# Side chain by side chain: a nanobody against a bacterial ABM domain

The target was a bacterial ABM domain-containing protein, and the sequence used may represent a single domain of it. The site lay mostly on two helical stretches, one carrying Glu24, Asn25 and Ser29, the other Lys67, Ala68, Gln71, Leu72 and Ala75. A neighbouring loop supplied Asp32, Val33 and Ala34.

Target sequence: MFARVRITSGVPEKIDDGIRHFRENVVASYKDVAGFKGAYLLVNRKNGKVVGITLWDAEDNMRATEKASEQLRAAGSQVVSGTTPPPEEYEVVVQP

Starting nanobody: EVQLVESGGGLVQAGGSLRLSCVASGINIEKRFMAWYRQPPGNERDWVATIVGELTFLADSVKGRFTVSRDNAKNTLYLQMNSLEPEDTATYYCWDLGSRIWGQGTLVTVSS

A model of the two together, with the target as the first chain:
């Protein structure tokens, strides 16, 4: 299982808008895509940091969504008035 | 079975306008990540526009001239193309991320 991880630094007051964007646009885009296994959005309400995680059954299926992921990230950064560094890609090696 | 059918292409003079349609079946297009691509003669398929939820994205080469939208009641995706240039000549394709299905394409020819 593979993960794409994006960390966005936005403003605390706009976190709820970022959550809505993730639910309505990001998750909705991926729910029917081959290889999609789920997602997490982690928020720190004190500092406005948001961590988006999408999970994929195979690396190739994760890479097939790279362009869509970049467009969704750009919209998410704008929604929270934030910046998002390039994503990091991981293999999931422990999942209880 | 998911199918996407493009229409609305044709011959148009430079500076003219066209509206392309993509009628979907087998999926409900509401809120989905969908896109328009185009393939100029003898060239690779290039991205033109994306719509997801209420968000739209346009390639730099078409910003200010093209608009992407959808009509959920008709299950149809649109590409409004204004101020057309000869460089916009291409076969235009509709694409759905979730199914990874392409339409068959509709030809747009812009004459000078």
């Amino acid at each position: 299982m593979f993960a794409r991880v994006r960390i966005t630094s936005g403003v605390p007051e706009k976190i709820d808008d970022g959550i809505r964007h993730f639910r309505e646009n990001v998750v909705a885009s991926y729910k029917d895509v081959a290889g999609f296994k789920g997602a997490y959005l982690l928020v720190n309400r004190k500092n406005g940091k948001v961590v988006g995680i999408t999970l994929w059954d195979a690396e190739d299926n994760m890479r097939a969504t790279e362009k869509a992921s970049e467009q969704l990230r750009a919209a998410g950064s704008q929604v929270v008035s934030g910046t998002t560094p390039p994503p990091e890609e991981y293999e999931v090696v422990v999942q209880p | 079975e998911v199918q996407l059918v493009e229409s609305g292409g044709g011959l148009v003079q430079a500076g003219g306008s066209l509206r392309l349609s993509c009628v979907a079946s087998g999926i409900n297009i509401e809120k989905r990540f969908m896109a328009w691509y185009r393939q100029p003669p003898g060239n690779e398929r290039d991205w033109v526009a994306t719509i997801v939820g209420e968000l739209t994205f346009l390639a730099d080469s078409v910003k200010g001239r093209f608009t992407v939208s959808r009509d959920n009641a008709k299950n149809t995706l649109y590409l409004q193309m204004n101020s057309l240039e000869p460089e916009d000549t291409a076969t235009y394709y509709c694409w759905d991320l979730g199914s990874r299905i392409w339409g068959q394409g509709t030809l747009v020819t812009v004459s000078s």

Nobody measured binding here: all structures and outcomes came from computational prediction. Residues are numbered sequentially along each chain, not by an antibody numbering scheme. Each variant carried one substitution in the binder and was compared with the reference, the best design up to that point.

## Leucine in place of Thr50

The binder's Thr50, in CDR2, made a hydrogen bond to the target's Gln71. With leucine there, computed binding was weaker.

The variant had no reliable bound pose. Leucine is larger and lacks a hydroxyl, so losing the hydrogen bond was a plausible cause.

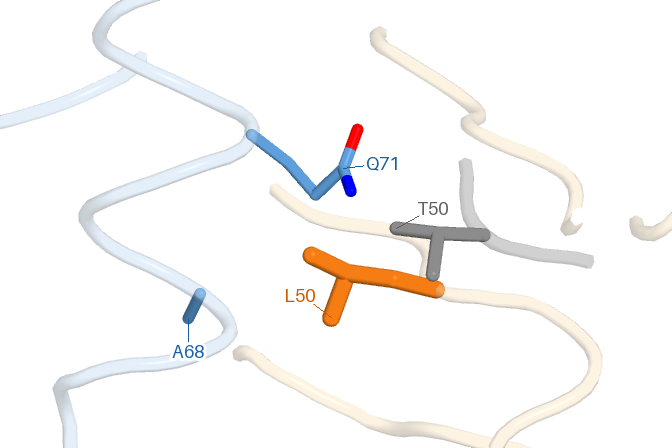
Leucine (orange) in place of Thr50 (gray), with the target's Ala68 and Gln71 in blue. The close-ups each come from a single predicted structure, whose polar contacts are dashed; some don't hold up in repeat predictions, and the text doesn't count them.

## Lysine in place of Leu97

In CDR3, Leu97 rested against the target's Ser29, Tyr30, Val33 and Ala68. The lysine variant's predicted binding was far weaker than that of the reference.

No convincing complex emerged. Burying a charge is costly, and this largely nonpolar patch probably offered little in return.

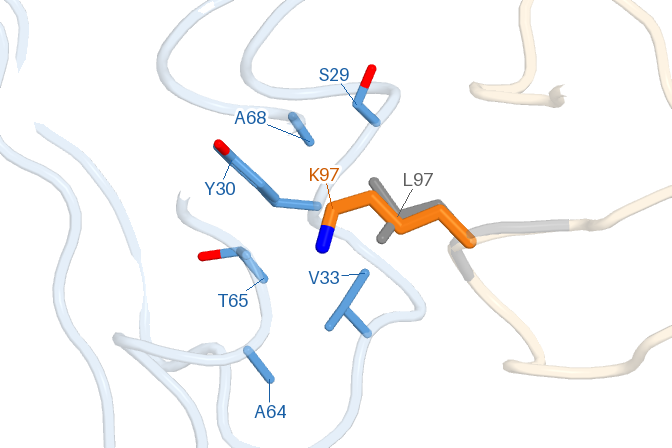
Lysine in place of Leu97, laid onto the earlier design's pose, near the target's Ser29, Tyr30, Val33 and Ala68.

## Tyrosine in place of Gly53

Gly53, in CDR2, only grazed the target's Asn25. With tyrosine, predicted engagement remained about steady, and the reference stood.

The ring brushed the target's Glu24 and Asn25, while the binder's Val52 lost its packing against Asn25. There seemed to be room here, but bulk alone earned nothing.

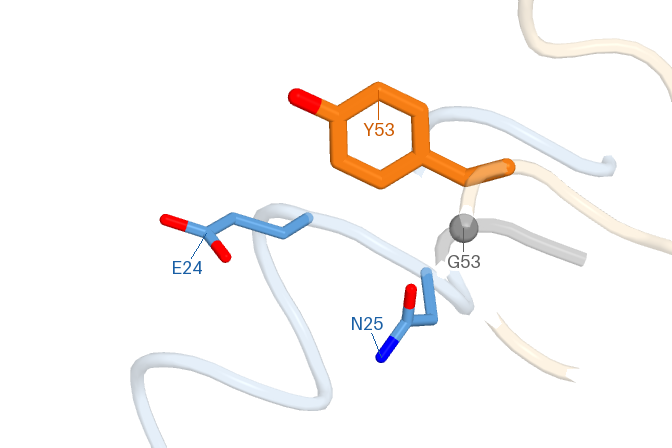
Tyrosine in place of Gly53, beside the target's Glu24 and Asn25.

## Glutamine in place of Thr50

This substitution put a longer polar side chain where threonine bonded to the target's Gln71. What it produced in the model was weaker binding.

The pose was uncertain. Glutamine can form hydrogen bonds, so its result, together with leucine's, suggested that the position needed threonine's short reach as well as its polarity.

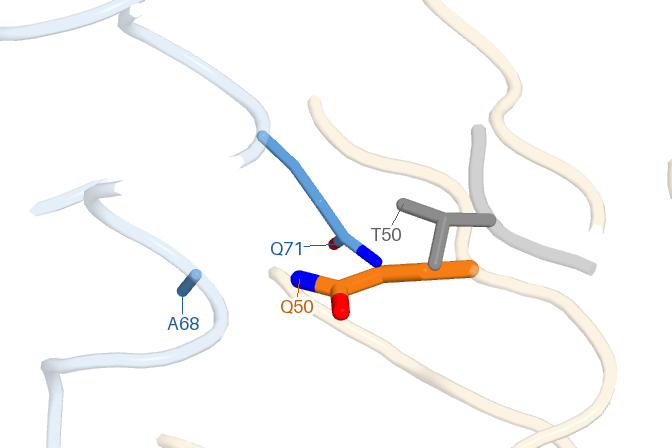
Glutamine in place of Thr50, with the target's Ala68 and Gln71.

## Tyrosine in place of Phe33

The ring of Phe33 lay against the target's Ser29, Ala68 and Leu72. This CDR1 substitution strengthened predicted binding, and the variant became the reference.

Tyrosine kept Ser29 and Ala68, traded Leu72 for Gln71, and made a hydrogen bond to that glutamine. Elsewhere, the binder's Trp47 gained packing against the target's Lys67, Arg100 bonded to Asn61, and Val52 moved from Asn25 to Ser29, though Leu97 lost Tyr30. The added hydroxyl probably supplied a polar anchor without sacrificing the ring.

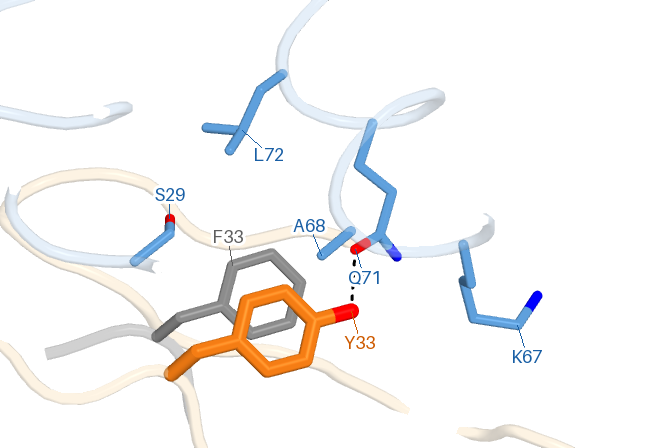
Tyrosine in place of Phe33, among the target's Ser29, Lys67, Ala68, Gln71 and Leu72.

## Lysine in place of Phe57

Phe57, in CDR2, covered the target's Gln71 and Ala75. The computed effect of lysine on binding was negative.

Lysine held on to Gln71 alone. The binder's Leu55 took over Ala75 but left the target's Asn25. A flexible, charged chain was probably a poor replacement for a flat ring on this helix surface.

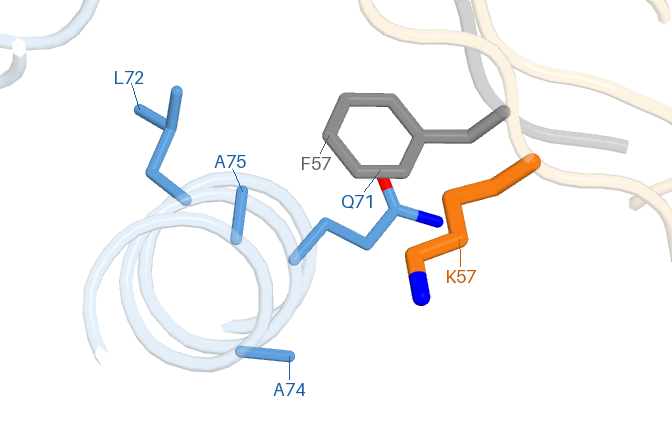
Lysine in place of Phe57, near the target's Gln71, Leu72 and Ala75.

## Lysine in place of Arg32

The binder's Arg32, in CDR1, formed a salt bridge with the target's Asp32. Computed binding with lysine was essentially unaltered, and the reference kept arginine.

Lysine made the same bridge, suggesting that positive charge mattered more than the shape of the group carrying it.

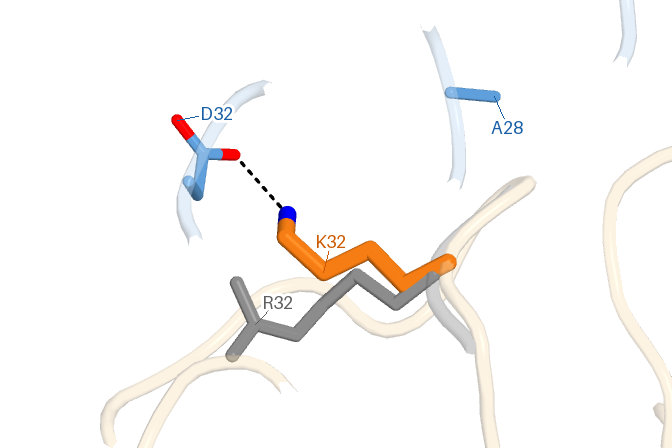
Lysine in place of Arg32, with the target's Ala28 and Asp32.

## Histidine in place of Val52

Val52, in CDR2, sat against the target's Ser29. For the histidine variant, predicted binding fell far below that of the reference.

Histidine kept Ser29 and also reached the target's Leu72, but the binder's Arg32 lost its salt bridge. The larger ring may have nudged the binder out of position, costing more than the extra packing was worth.

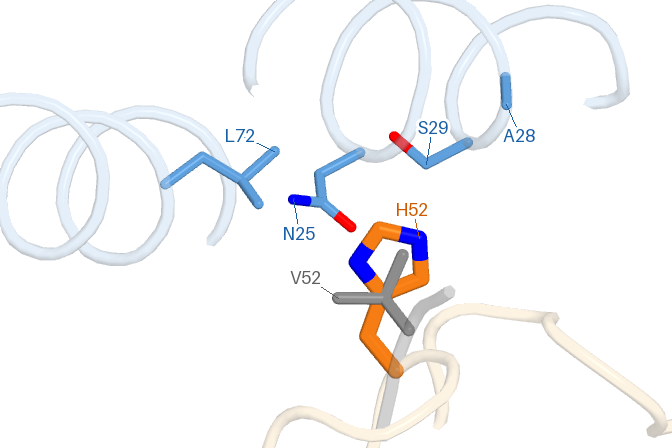
Histidine in place of Val52, among the target's Asn25, Ala28, Ser29 and Leu72.

## Glutamate in place of Tyr33

Tyr33 touched the target's Ser29, Ala68 and Gln71 and made a hydrogen bond to the glutamine. With glutamate, predicted engagement faded sharply.

The binder found no dependable pose. Glutamate removed the ring and brought a charge to uncharged partners, and either change could have been responsible.

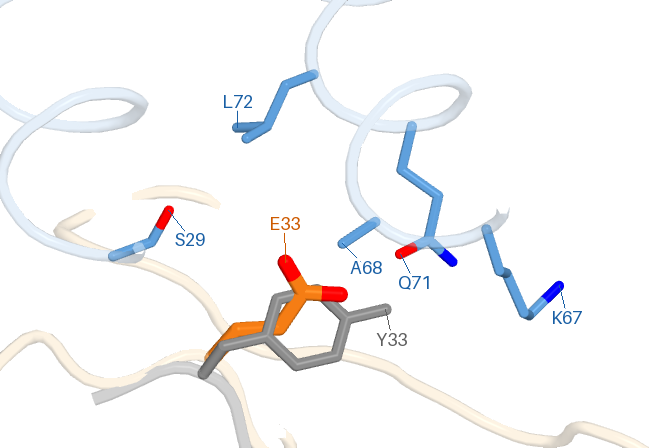
Glutamate in place of Tyr33, with the target's Ser29, Ala68 and Gln71.

## Leucine in place of Thr50, alongside Tyr33

Leucine was tried again, now in a reference where both Thr50 and Tyr33 bonded to the target's Gln71. It produced much weaker predicted binding.

Once more the pose was unresolved. Tyrosine's bond to Gln71 apparently could not make up for replacing the threonine.

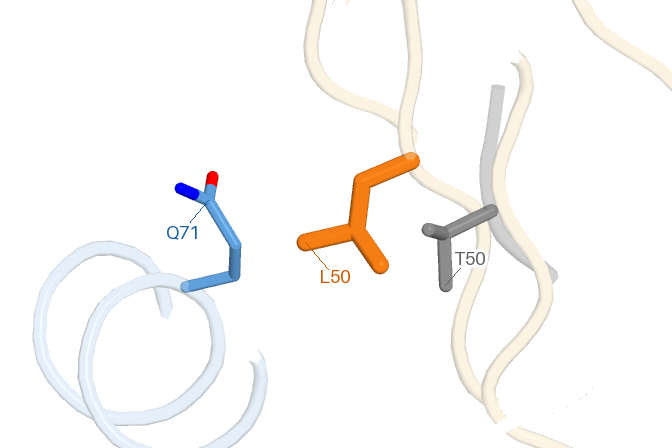
Leucine in place of Thr50, beside the target's Gln71.

## Arginine in place of Glu54

Glu54 made only glancing contact with the target's Asn25. Reversing this CDR2 charge strengthened modelled binding, and arginine was carried forward in the new reference.

Arg54 itself had no persistent partner, so its contacts did not explain the gain. The binder's Leu97 regained the target's Tyr30, and Arg100 bonded to the backbone of Ala34. Removing a negative charge from the vicinity of the target's Glu24 may have helped.

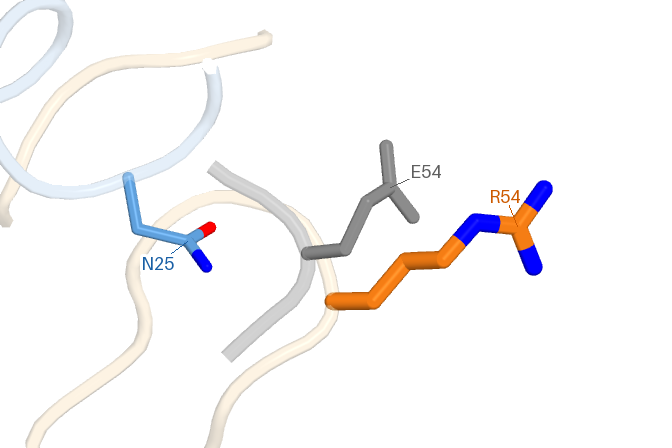
Arginine in place of Glu54, near the target's Asn25.

## Serine in place of Tyr33

Serine offered a hydroxyl without the ring that lay against the target's Ser29, Ala68 and Gln71. Its predicted effect on binding was strongly negative.

It scarcely reached Ser29 and Ala68, and the bond to Gln71 vanished. Other contacts shifted: the binder's Arg54 formed a salt bridge with the target's Glu24, Val52 met Leu72, Leu97 exchanged Tyr30 for Thr65, and Arg100 let go of Ala34. These rearrangements apparently could not compensate for the missing ring.

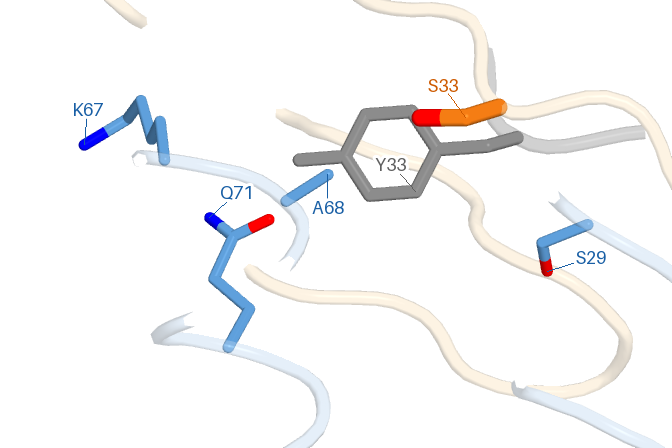
Serine in place of Tyr33, with the target's Ser29, Lys67, Ala68 and Gln71.

## Phenylalanine in place of Leu97

In this reference, Leu97 nestled against the target's Tyr30 and Val33. Computed binding with phenylalanine was far weaker.

No trustworthy pose was obtained. Both residues are hydrophobic, so the likely problem was shape, with a rigid ring unable to fit where a branched chain had.

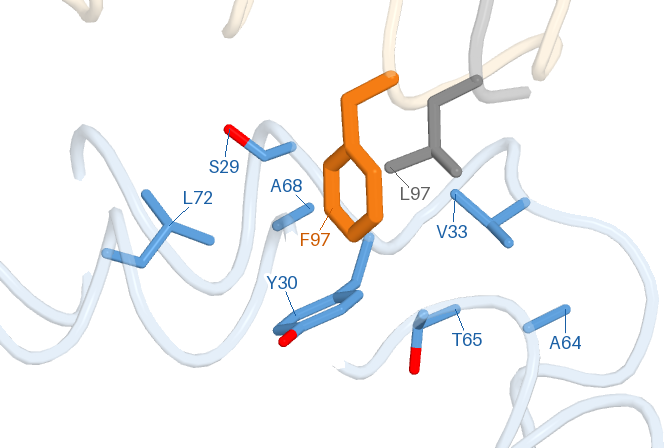
Phenylalanine in place of Leu97, surrounded by target residues including Tyr30, Val33 and Ala68.

## Phenylalanine in place of Tyr33

This reversion removed only the hydroxyl from a residue that contacted the target's Ser29 and Ala68 and bonded to Gln71. The variant's predicted binding was weaker than that of the reference.

The ring returned to Ser29, Ala68 and Leu72, with no hydrogen bond. The loss was smaller than with serine, suggesting that the ring did much of the work and the hydroxyl added to it.

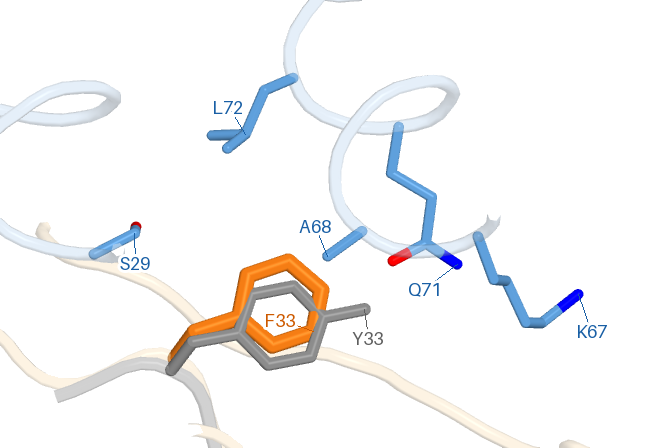
Phenylalanine in place of Tyr33, among the target's Ser29, Ala68, Gln71 and Leu72.

## Leucine in place of Gly98

Gly98, in CDR3, skimmed the target's loop at Asp32, Val33 and Ala34. With leucine, engagement declined in the prediction.

Leucine pressed against Asp32 and Val33, and the binder's Val52 reached the target's Leu72. However, the binder's Arg32 swapped its salt bridge for a hydrogen bond to the backbone of the target's Lys31, and Tyr33 lost Ser29. The new side chain may have crowded the loop.

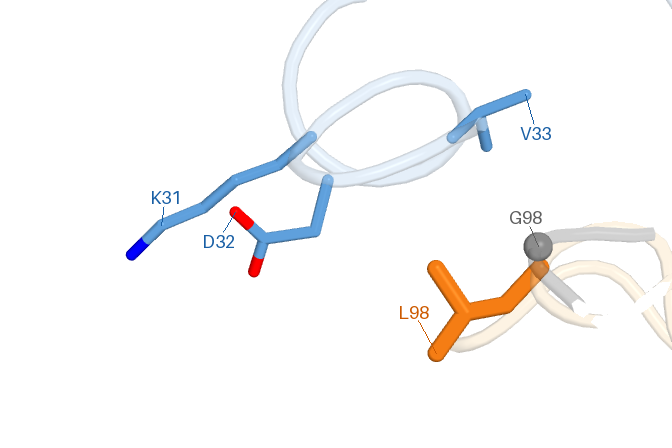
Leucine in place of Gly98, beside the target's Lys31, Asp32 and Val33.

## Asparagine in place of Gly53

Having no side chain, Gly53 still made only faint contact with the target's Asn25. Asparagine produced tighter predicted binding, and this variant became the reference.

Asn53 formed hydrogen bonds to the target's Asn25 and to the backbone of Glu24. Its short amide can both donate and accept, and probably matched these polar groups in a way that tyrosine had not.

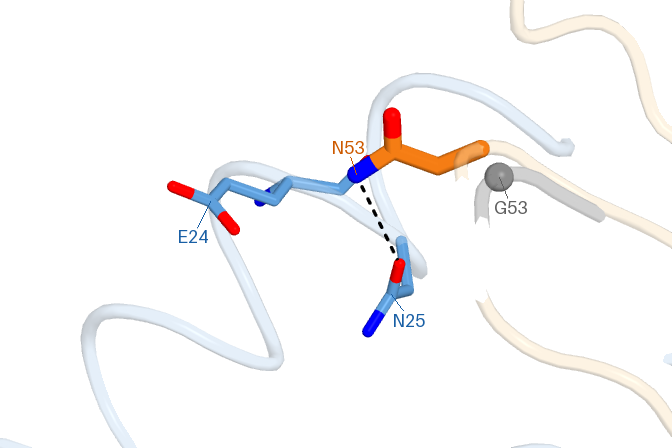
Asparagine in place of Gly53, with the target's Glu24 and Asn25.

## Tyrosine in place of Gly98

Gly98 remained in light contact with the target's Asp32, Val33 and Ala34. Tyrosine at this CDR3 position weakened modelled binding.

The ring lay against Asp32 alone. As with leucine, added contact brought no benefit, perhaps because CDR3 needed glycine's small size or backbone flexibility.

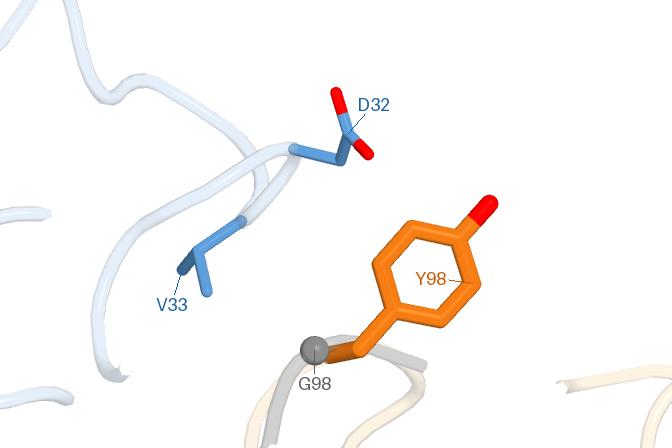
Tyrosine in place of Gly98, near the target's Asp32 and Val33.

## Tyrosine in place of Leu97

By this stage, Leu97 packed against the target's Val33. The computed effect of tyrosine on binding was heavily negative.

The model could not place the binder with confidence. Lysine, phenylalanine and tyrosine all extend farther than leucine, which pointed to limited space here.

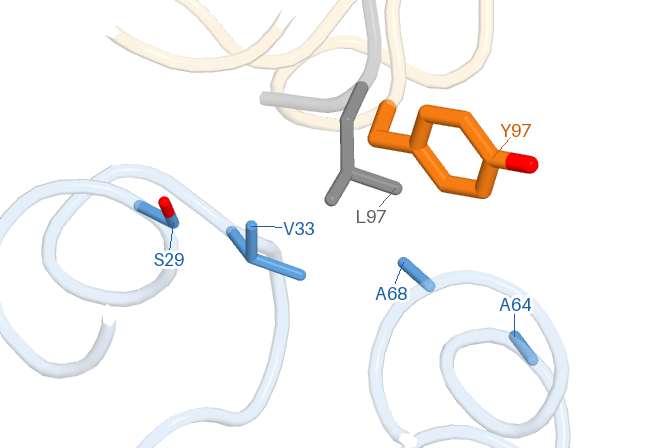
Tyrosine in place of Leu97, with the target's Ser29, Val33, Ala64 and Ala68.

## Arginine in place of Tyr33

Arginine replaced the residue that spanned the target's Ser29 and Ala68 and bonded to Gln71. Computed binding was much weaker.

No clear pose remained. Since glutamate and serine had also fared badly, the shared problem was probably the missing aromatic ring, more than any particular charge.

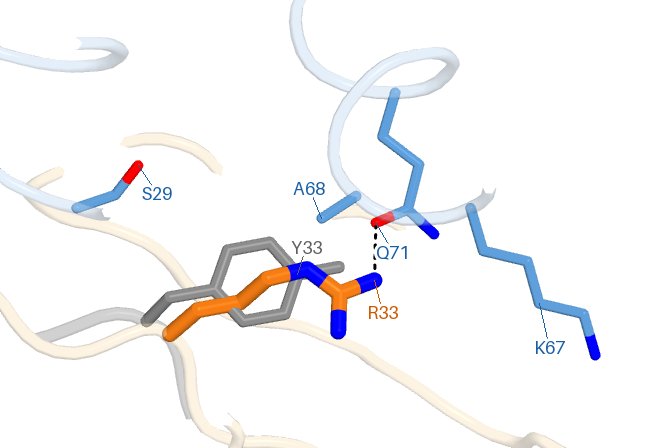
Arginine in place of Tyr33, among the target's Ser29, Lys67, Ala68 and Gln71.

## The resulting design

The best design carried three substitutions: tyrosine in place of Phe33, asparagine in place of Gly53 and arginine in place of Glu54. Its predicted binding was far better than that of the starting nanobody, although the modelled interface was only moderately certain.

Final nanobody: EVQLVESGGGLVQAGGSLRLSCVASGINIEKRYMAWYRQPPGNERDWVATIVNRLTFLADSVKGRFTVSRDNAKNTLYLQMNSLEPEDTATYYCWDLGSRIWGQGTLVTVSS

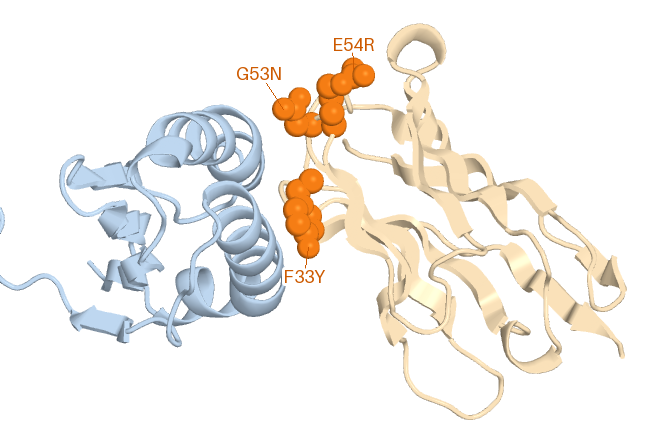
The whole final complex, with the target in pale blue, the binder in pale orange and the side chains that differ from the start as orange spheres.

## What this target wants from a binder

The predictions favored an aromatic ring at binder position 33, preferably tyrosine, lying against the target's Ser29 and Ala68 and bonding to Gln71. That glutamine also took a hydrogen bond from the short, polar Thr50 and packing from Phe57, whose ring extended to Ala75. The binder's Trp47 and Leu55 contacted the target's Lys67 and Asn25 respectively, but neither was varied.

Toward the edges, the predictions favored a positive charge at binder position 32, either arginine or lysine, facing the target's Asp32, and an asparagine at position 53 bonding to the target's Glu24 backbone and Asn25. Arginine was preferred over glutamate at position 54, for reasons that remained uncertain.

Elsewhere they favored compact residues: valine at binder position 52, leucine at 97 against the target's Val33, and glycine at 98. The changes to avoid, on this computed evidence, were extra bulk at those three positions, longer side chains at 50, lysine at 57 and loss of the ring at 33.